The target is a bacterial Knr4/Smi1-like domain-containing protein.

Target sequence: MSVNIEKIIQLQKRLNVIFPQLYFDFLCEIEDGDVFEVEGSGICIYSCSDLEERNQTYQINEFEPNYFLIGQDGDLGYFVKTDSPDDNSIFSNDLGALGSLEMKKEANDIFDFAKGILLIDR

Starting minibinder: KLYEKLGIDVKNKGSIEILKEMLEKIKEEMGDEDLYQILKEASDEYIENIKEGLKEIKDILPDQKDRKKYTREKLEKFLDNIEKMLYN

The two are predicted to dock like this:
């Protein structure tokens, strides 16, 4: 079922984060309780109900305090920034080496990312 | 595979999640605190070794897809060793 907007607002308050606006909008549009699978890939985007537990599991607040984990493809994690709410970019990093490697920008926003519209790797 | 014997679904999961679920299943099914502590320490050491390995190879394997394959292969080897210890 779709998530109640108040649930997302309460999550932001509880975690003391501000999601980028487009990511907030995306969370409102997807079904809560299931992962959103990016077409033609192994990439899964978490629903609102999973976000806190996933970020705790990978200790994001400790290793990447300016980012928030929103999905994964095995050992590759996907993130939004939480220190720049006007930046809707989607980033990736190795989940096994958080805090040690630089983030890679993958898409301009979550809607592009969810459609598989990724920035060309240079 | 060890995760098949323990009934663990590994689809789309990372190494840390798989190890956590393995430890929980072993604790539930075997009830052996000493074995659990041994496996927990081995898993913690494995995680640190992977972190150091990724830092060492990032310039050799700059493509994240190749590093994802690297970590999956290392995990599979680690789990094979645990399986042999438990069921050998």
């Amino acid at each position: 079922m779709s998530v109640n907007i108040e649930k997302i607002i309460q999550l932001q308050k509880r975690l003391n984060v501000i999601f980028p606006q487009l990511y907030f909008d995306f969370l409102c549009e997807i079904e809560d309780g299931d992962v959103f699978e990016v077409e033609g890939s192994g990439i899964c985007i978490y629903s609102c109900s999973d976000l806190e537990e996933r970020n705790q599991t990978y200790q994001i607040n400790e290793f990447e305090p300016n980012y928030f984990l929103i999905g994964q493809d095995g050992d590759l994690g996907y993130f939004v920034k939480t220190d720049s709410p006007d930046d809707n970019s989607i980033f990736s990093n190795d989940l096994g080496a958080l805090g040690s490697l630089e983030m890679k920008k993958e898409a301009n926003d979550i809607f592009d990312f969810a459609k598989g519209i990724l920035l060309i790797d240079r | 595979k060890l995760y098949e014997k323990l009934g663990i679904d590994v689809k789309n999961k990372g190494s840390i999640e798989i190890l956590k679920e393995m430890l929980e299943k072993i604790k539930e099914e075997m009830g052996d605190e000493d074995l659990y502590q041994i496996l927990k320490e081995a898993s913690d050491e494995y995680i640190e070794n992977i972190k150091e390995g990724l830092k060492e190879i990032k310039d050799i394997l700059p493509d994240q897809k190749d590093r994802k394959k690297y970590t999956r292969e290392k995990l599979e080897k680690f789990l094979d060793n645990i399986e042999k210890m438990l069921y050998n």

All structures and effects on binding come from computer prediction, and none is measured.

## Mutant 1

Q: What happens when binder Ile50, in helix 3, changes to Tyr?

A: Binding is predicted to improve. Ile50 has no stable contact, whereas Tyr packs against target Asp75 and Gly96 and hydrogen-bonds to Asp75 and the Gly96 backbone. Its longer reach and hydroxyl probably suit this polar patch. This mutant becomes the parent, the design that further changes build on.

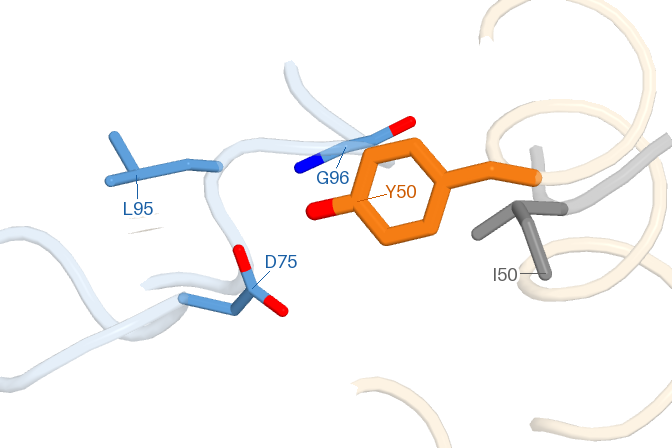
Ile50 to Tyr beside target Asp75 and Gly96, with the old side chain gray, the new orange and target residues blue. In every panel, a dashed line is a polar contact in that particular model; the discussion ignores those that don't recur across predictions.

## Mutant 2

Q: How does binder Lys58 to Gly, in helix 3, fare?

A: It comes out behind in the prediction and is dropped. Packing against target Leu101 disappears, as does that of binder Tyr50 against target Asp75. Glycine may also loosen the helix.

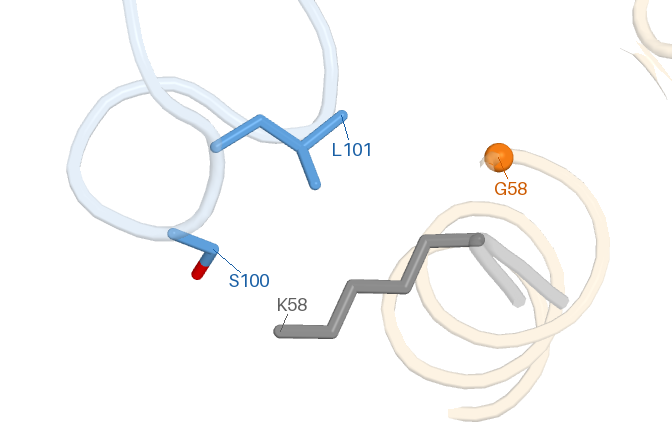
Lys58 to Gly near target Ser100 and Leu101.

## Mutant 3

Q: What about binder Asn12 to Asp, Leu54 to Met and Lys58 to Glu?

A: The mutant is predicted to bind more weakly, so the parent stays. In the loop, Asp12 loses a backbone hydrogen bond with target Gly74, and neighboring Lys11 loses its salt bridge to target Glu37. Met54 trades target Gly96 for Leu101, which Glu58 only grazes. Added negative charge may suit this acidic surface poorly.

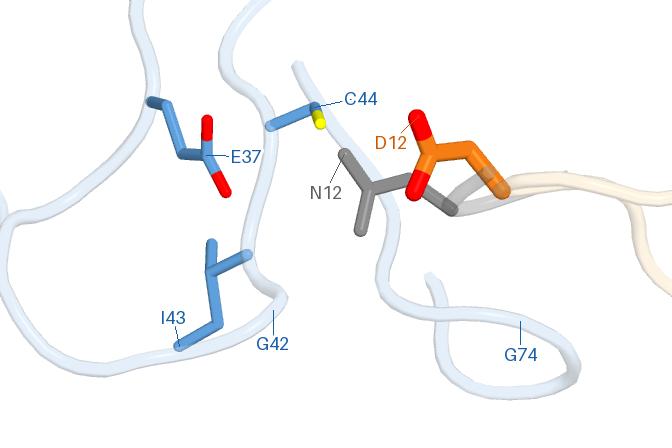
Asn12 to Asp near target Glu37, Cys44 and Gly74.

## Mutant 4

Q: What follows from binder Gly14 to Ala, Glu17 to Arg and Gln64 to Arg?

A: Predicted binding is greatly impaired, with no reliable pose, and the parent stands. In the parent, Glu17 in helix 2 forms a salt bridge with target Arg54, and Gln64 in helix 4 hydrogen-bonds to target Ser92. Arg17 could repel Arg54, but no change is tested alone.

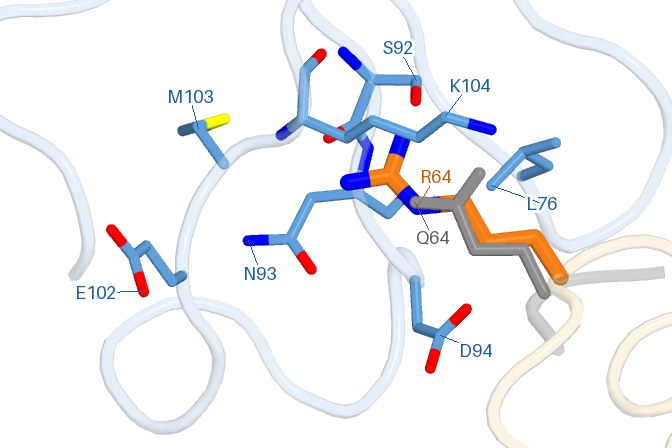
Gln64 to Arg, laid onto the parent's pose near target Leu76, Ser92 and Lys104.

## Mutant 5

Q: How do binder Gly14 to Ser, Lys51 to Gln and Asp66 to Glu compare?

A: Together they are superior by the score and form the new parent. Where Gly14 only brushes the target, Ser14 packs against target Tyr58 and Leu95 and bonds to Tyr58 through its backbone. Gln51 replaces packing against target Gly96 with a hydrogen bond to its backbone. Position 66 makes no stable contact either way, so the other two seem likelier contributors.

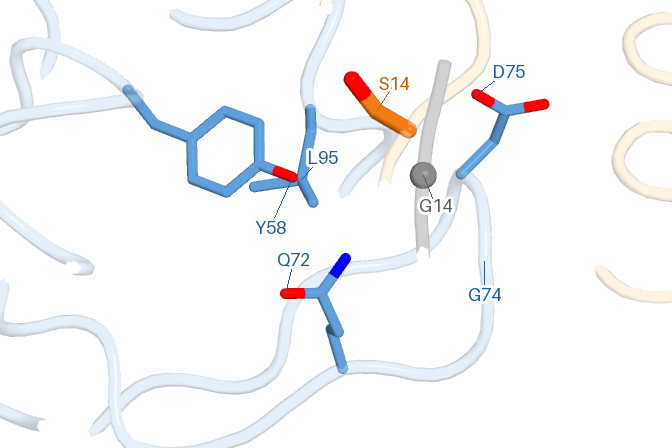
Gly14 to Ser beside target Tyr58 and Leu95.

## Mutant 6

Q: What do binder Lys13 to Gln, Ile16 to Ala and Lys68 to Thr do?

A: The mutant falls far behind in the prediction and is discarded. Positions 13 and 16 have little contact to lose, though the nearby loop's hydrogen bonds rearrange. In helix 4, Thr68 swaps a salt bridge with target Asp73 for a hydrogen bond to Asp94. These contacts do not clearly explain so large a drop.

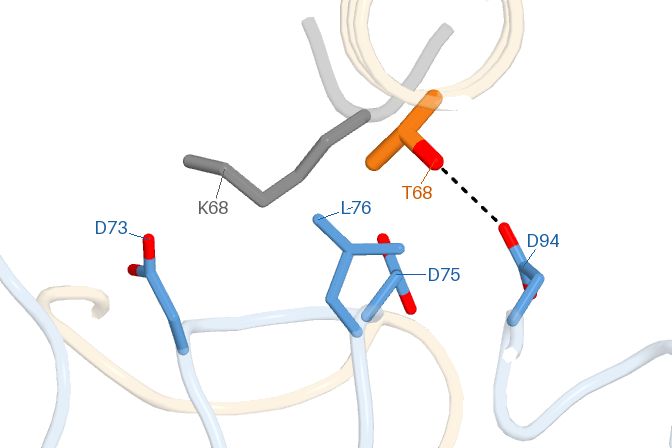
Lys68 to Thr near target Asp73, Leu76 and Asp94.

## Mutant 7

Q: What is the effect of binder Lys58 to Arg?

A: It is predicted to impair binding, and Lys stays. Arg packs against target Leu101, which Lys only grazes in this parent, but binder Asn12 loses its backbone hydrogen bond to target Arg54. More contact with Leu101 is apparently not enough.

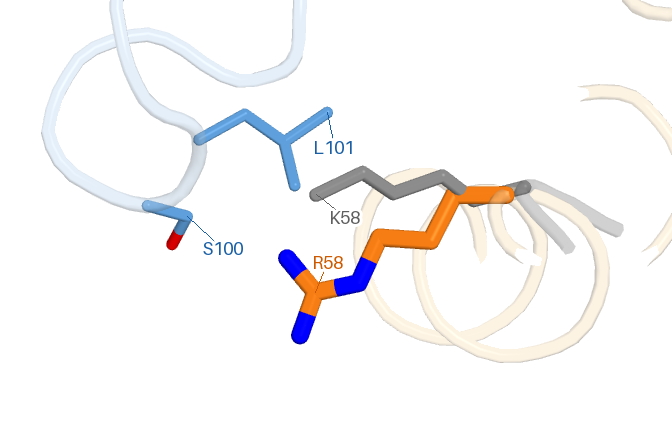
Lys58 to Arg near target Ser100 and Leu101.

## Mutant 8

Q: How about binder Ser14 to Tyr, Leu54 to Tyr and Lys58 to Ile?

A: Far weaker binding is predicted, and the parent is kept. No dependable pose emerges. In the parent, Ser14 sits against target Tyr58 and Leu95, and Leu54 against target Asp94 and Leu101, so large rings may crowd either site.

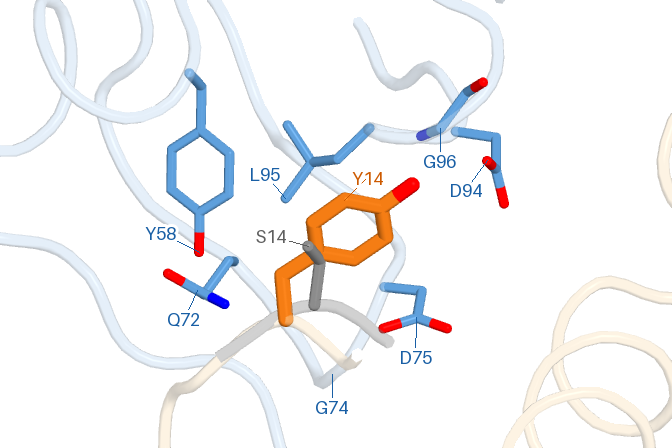
Ser14 to Tyr near target Tyr58, Asp75 and Leu95.

## Mutant 9

Q: What happens with binder Ser15 to Asn, in helix 2?

A: This change alone is far inferior by the score, leaves the pose uncertain and is dropped. Ser15 hydrogen-bonds to target Asp75 through both backbone and side chain. That pairing probably needs a short hydroxyl side chain, whose geometry Asn cannot copy.

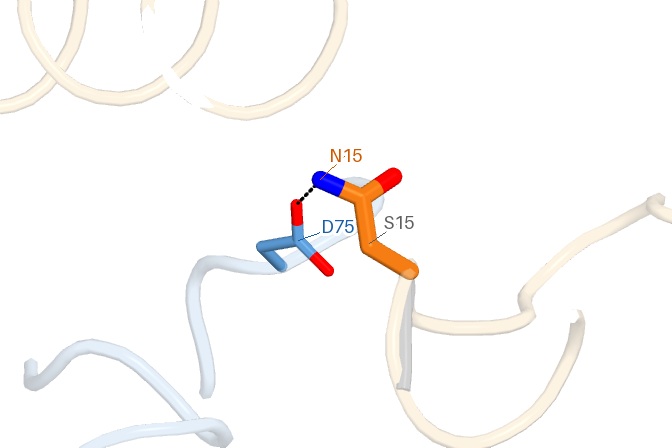
Ser15 to Asn beside target Asp75.

## Mutant 10

Q: Where do binder Ser15 to Leu, Leu54 to Val and Lys68 to Gln land?

A: They come out far behind in the prediction, so the parent remains. Leu15 keeps only the backbone bond to target Asp75, and binder Thr71 loses its bond to that residue. Val54 loses target Asp94, while Gln68 bonds to it and gives up target Asp73. Taking hydroxyl partners from Asp75 is a plausible cause.

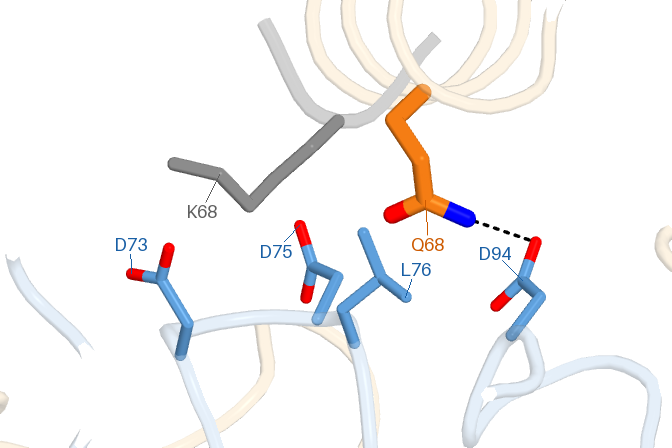
Lys68 to Gln near target Asp73, Leu76 and Asp94.

## Mutant 11

Q: What comes of binder Ser15 to Val, Tyr50 to Val and Lys58 to Arg?

A: The mutant is predicted to bind much more weakly and is set aside, with no trustworthy pose. The valines remove hydroxyls that bond to target Asp75 and Asp94 in the parent, and Arg58 is already unfavorable alone. All three could contribute.

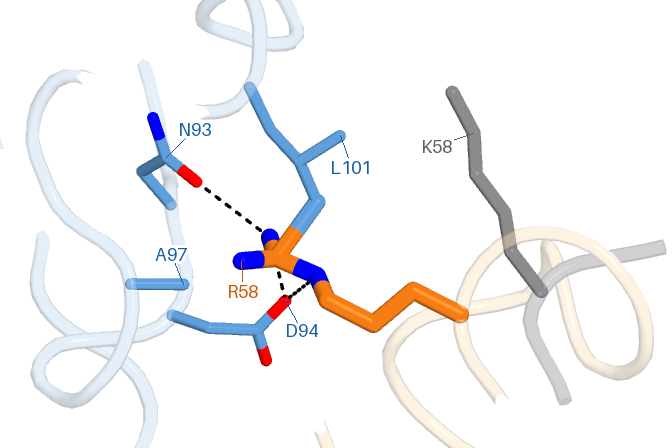
Lys58 to Arg near target Asp94, Ala97 and Leu101.

## Mutant 12

Q: How do binder Glu17 to Val, Tyr50 to Met and Gln64 to Glu perform?

A: They are far inferior by the score, giving no reliable placement, and the parent holds. Val17 cannot form a salt bridge with target Arg54, and Met50 lacks the hydroxyl for target Asp94. Glu64 would replace the amide that bonds to target Ser92 with a charge near acidic residues.

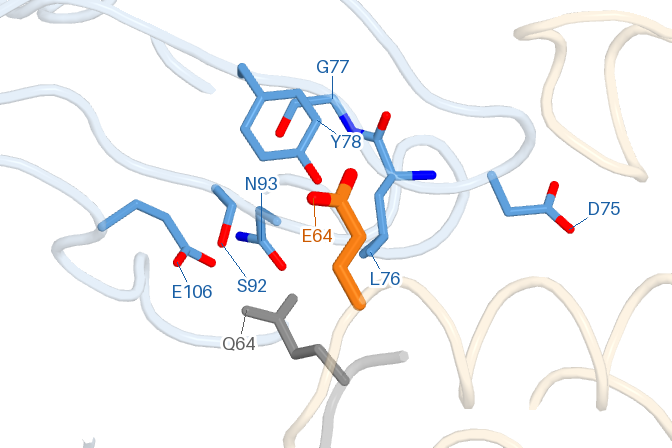
Gln64 to Glu, laid onto the parent's pose near target Leu76, Ser92 and Glu106.

## Mutant 13

Q: What results from binder Ile38 to Gln, Lys68 to Ala and Arg72 to Met?

A: The mutant is predicted to bind more tightly and becomes the parent. Helix 4 gives up salt bridges from Lys68 to target Asp73 and from Arg72 to target Asp75. Met72 instead packs against target Gly74 and Asp75, and binder Tyr50 regains its hydrogen bond to Asp75. Position 38 has no stable contact. Closer packing may outweigh the lost charge pairs, though no single change can be credited.

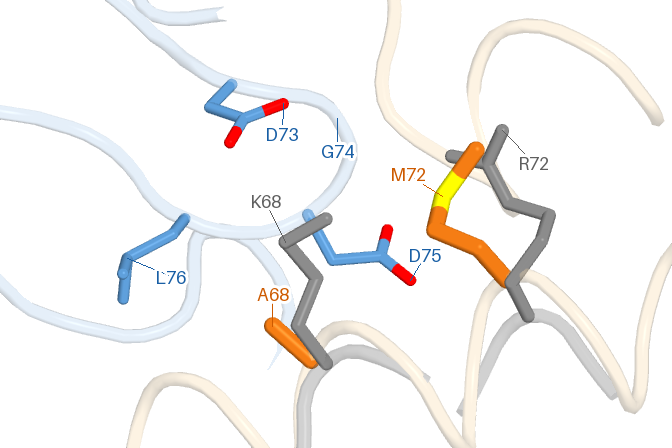
Lys68 to Ala and Arg72 to Met near target Asp73, Gly74 and Asp75.

## Mutant 14

Q: How does binder Lys65 to Ala, in helix 4, compare?

A: It is inferior by the score, so Lys stays. Only faint contacts with target Tyr78 and Leu118 vanish, and binder Asp63 gains a salt bridge to target Lys104. The contacts leave the result unexplained.

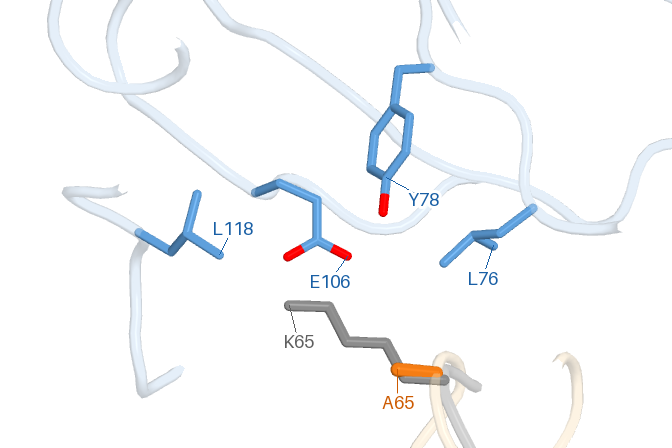
Lys65 to Ala near target Leu76, Tyr78 and Leu118.

## Mutant 15

Q: What about binder Tyr50 to His, Lys65 to Met and Ala68 to Trp?

A: The prediction puts them far behind, without a dependable pose, and the parent is retained. His may be too short to link target Asp75 and Asp94 as Tyr does. Trp68 could crowd target Asp75 and Leu76, which Ala only brushes.

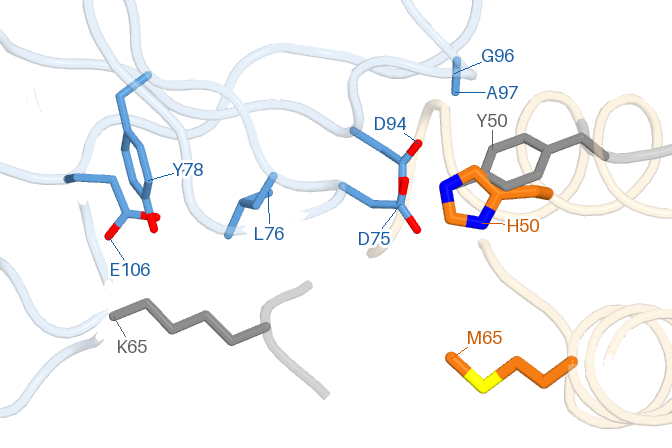
Tyr50 to His and Lys65 to Met, laid onto the parent's pose near target Asp75, Tyr78 and Asp94.

## Mutant 16

Q: What do binder Lys13 to Phe, Ile16 to Leu and Gln64 to His bring?

A: They are predicted to impair binding severely and are dropped, with the pose unresolved. In the parent, positions 13 and 16 make only light contact, but Gln64 hydrogen-bonds to target Ser92 and the Asp94 backbone. A rigid His ring may not reach both.

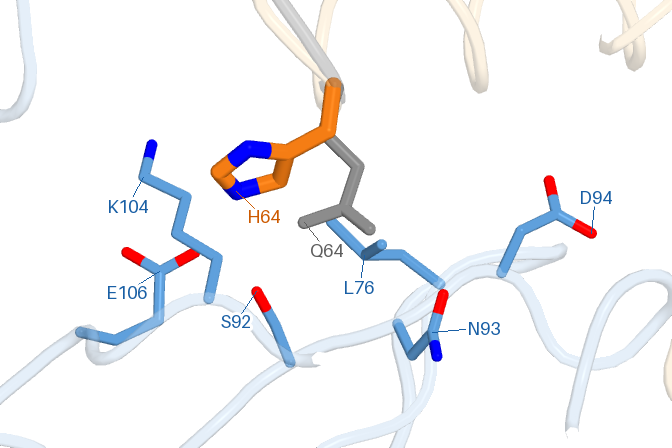
Gln64 to His, laid onto the parent's pose near target Leu76, Ser92 and Asp94.

## Mutant 17

Q: How do binder Ser14 to Arg, Gln64 to Leu and Ala68 to Leu fare?

A: Much weaker binding is predicted, with no credible pose, so the parent stays. Arg14 may not fit Ser's place among target Tyr58, Asp75 and Leu95. Leu64 cannot make Gln's side-chain hydrogen bonds, and Leu68 adds bulk beside target Leu76.

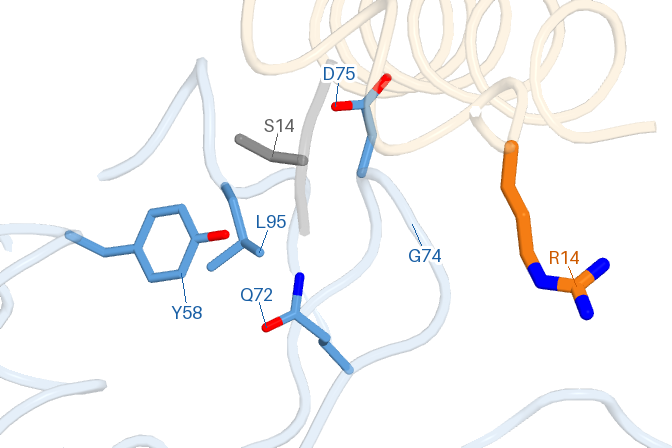
Ser14 to Arg, laid onto the parent's pose near target Tyr58, Asp75 and Leu95.

## What the target wants

The best design is mutant 13, which also carries the changes from mutants 1 and 5. It comes out far ahead of the start in the prediction, with a confidently modelled interface.

Final sequence: KLYEKLGIDVKNKSSIEILKEMLEKIKEEMGDEDLYQQLKEASDEYIENYQEGLKEIKDILPDQKERAKYTMEKLEKFLDNIEKMLYN

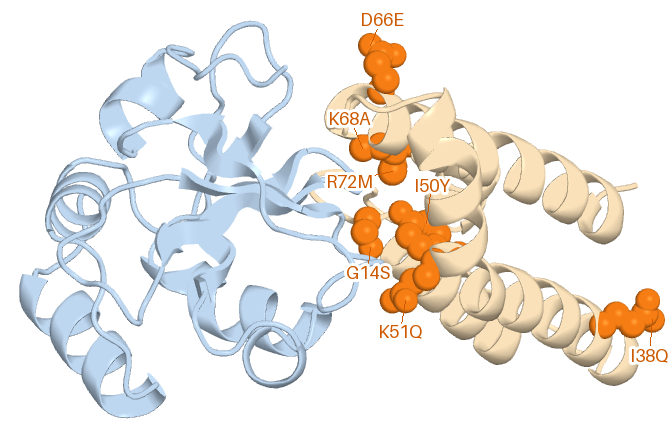
The final complex, with the target pale blue, the binder pale orange and side chains that differ from the start as orange spheres.

The predictions favor hydroxyl groups around target Asp75, supplied by binder Ser15, Tyr50 and Thr71, with Tyr50 also reaching target Asp94. Single changes support Ser15 and Tyr50, and also favor keeping binder Lys58 and Lys65 despite their light contacts.

Evidence from grouped changes is less direct. It favors an acid at binder position 17 for target Arg54, Ser at 14 against target Tyr58, and Gln at 51 and 64 for the target's Gly96 backbone and Ser92. It also favors a small Ala68 together with Met72, which packs against target Gly74 and Asp75.

The predictions argue against replacing binder Ser15, Glu17, Tyr50 or Gln64, adding bulk at 14 or 68, and placing acids at both 12 and 58.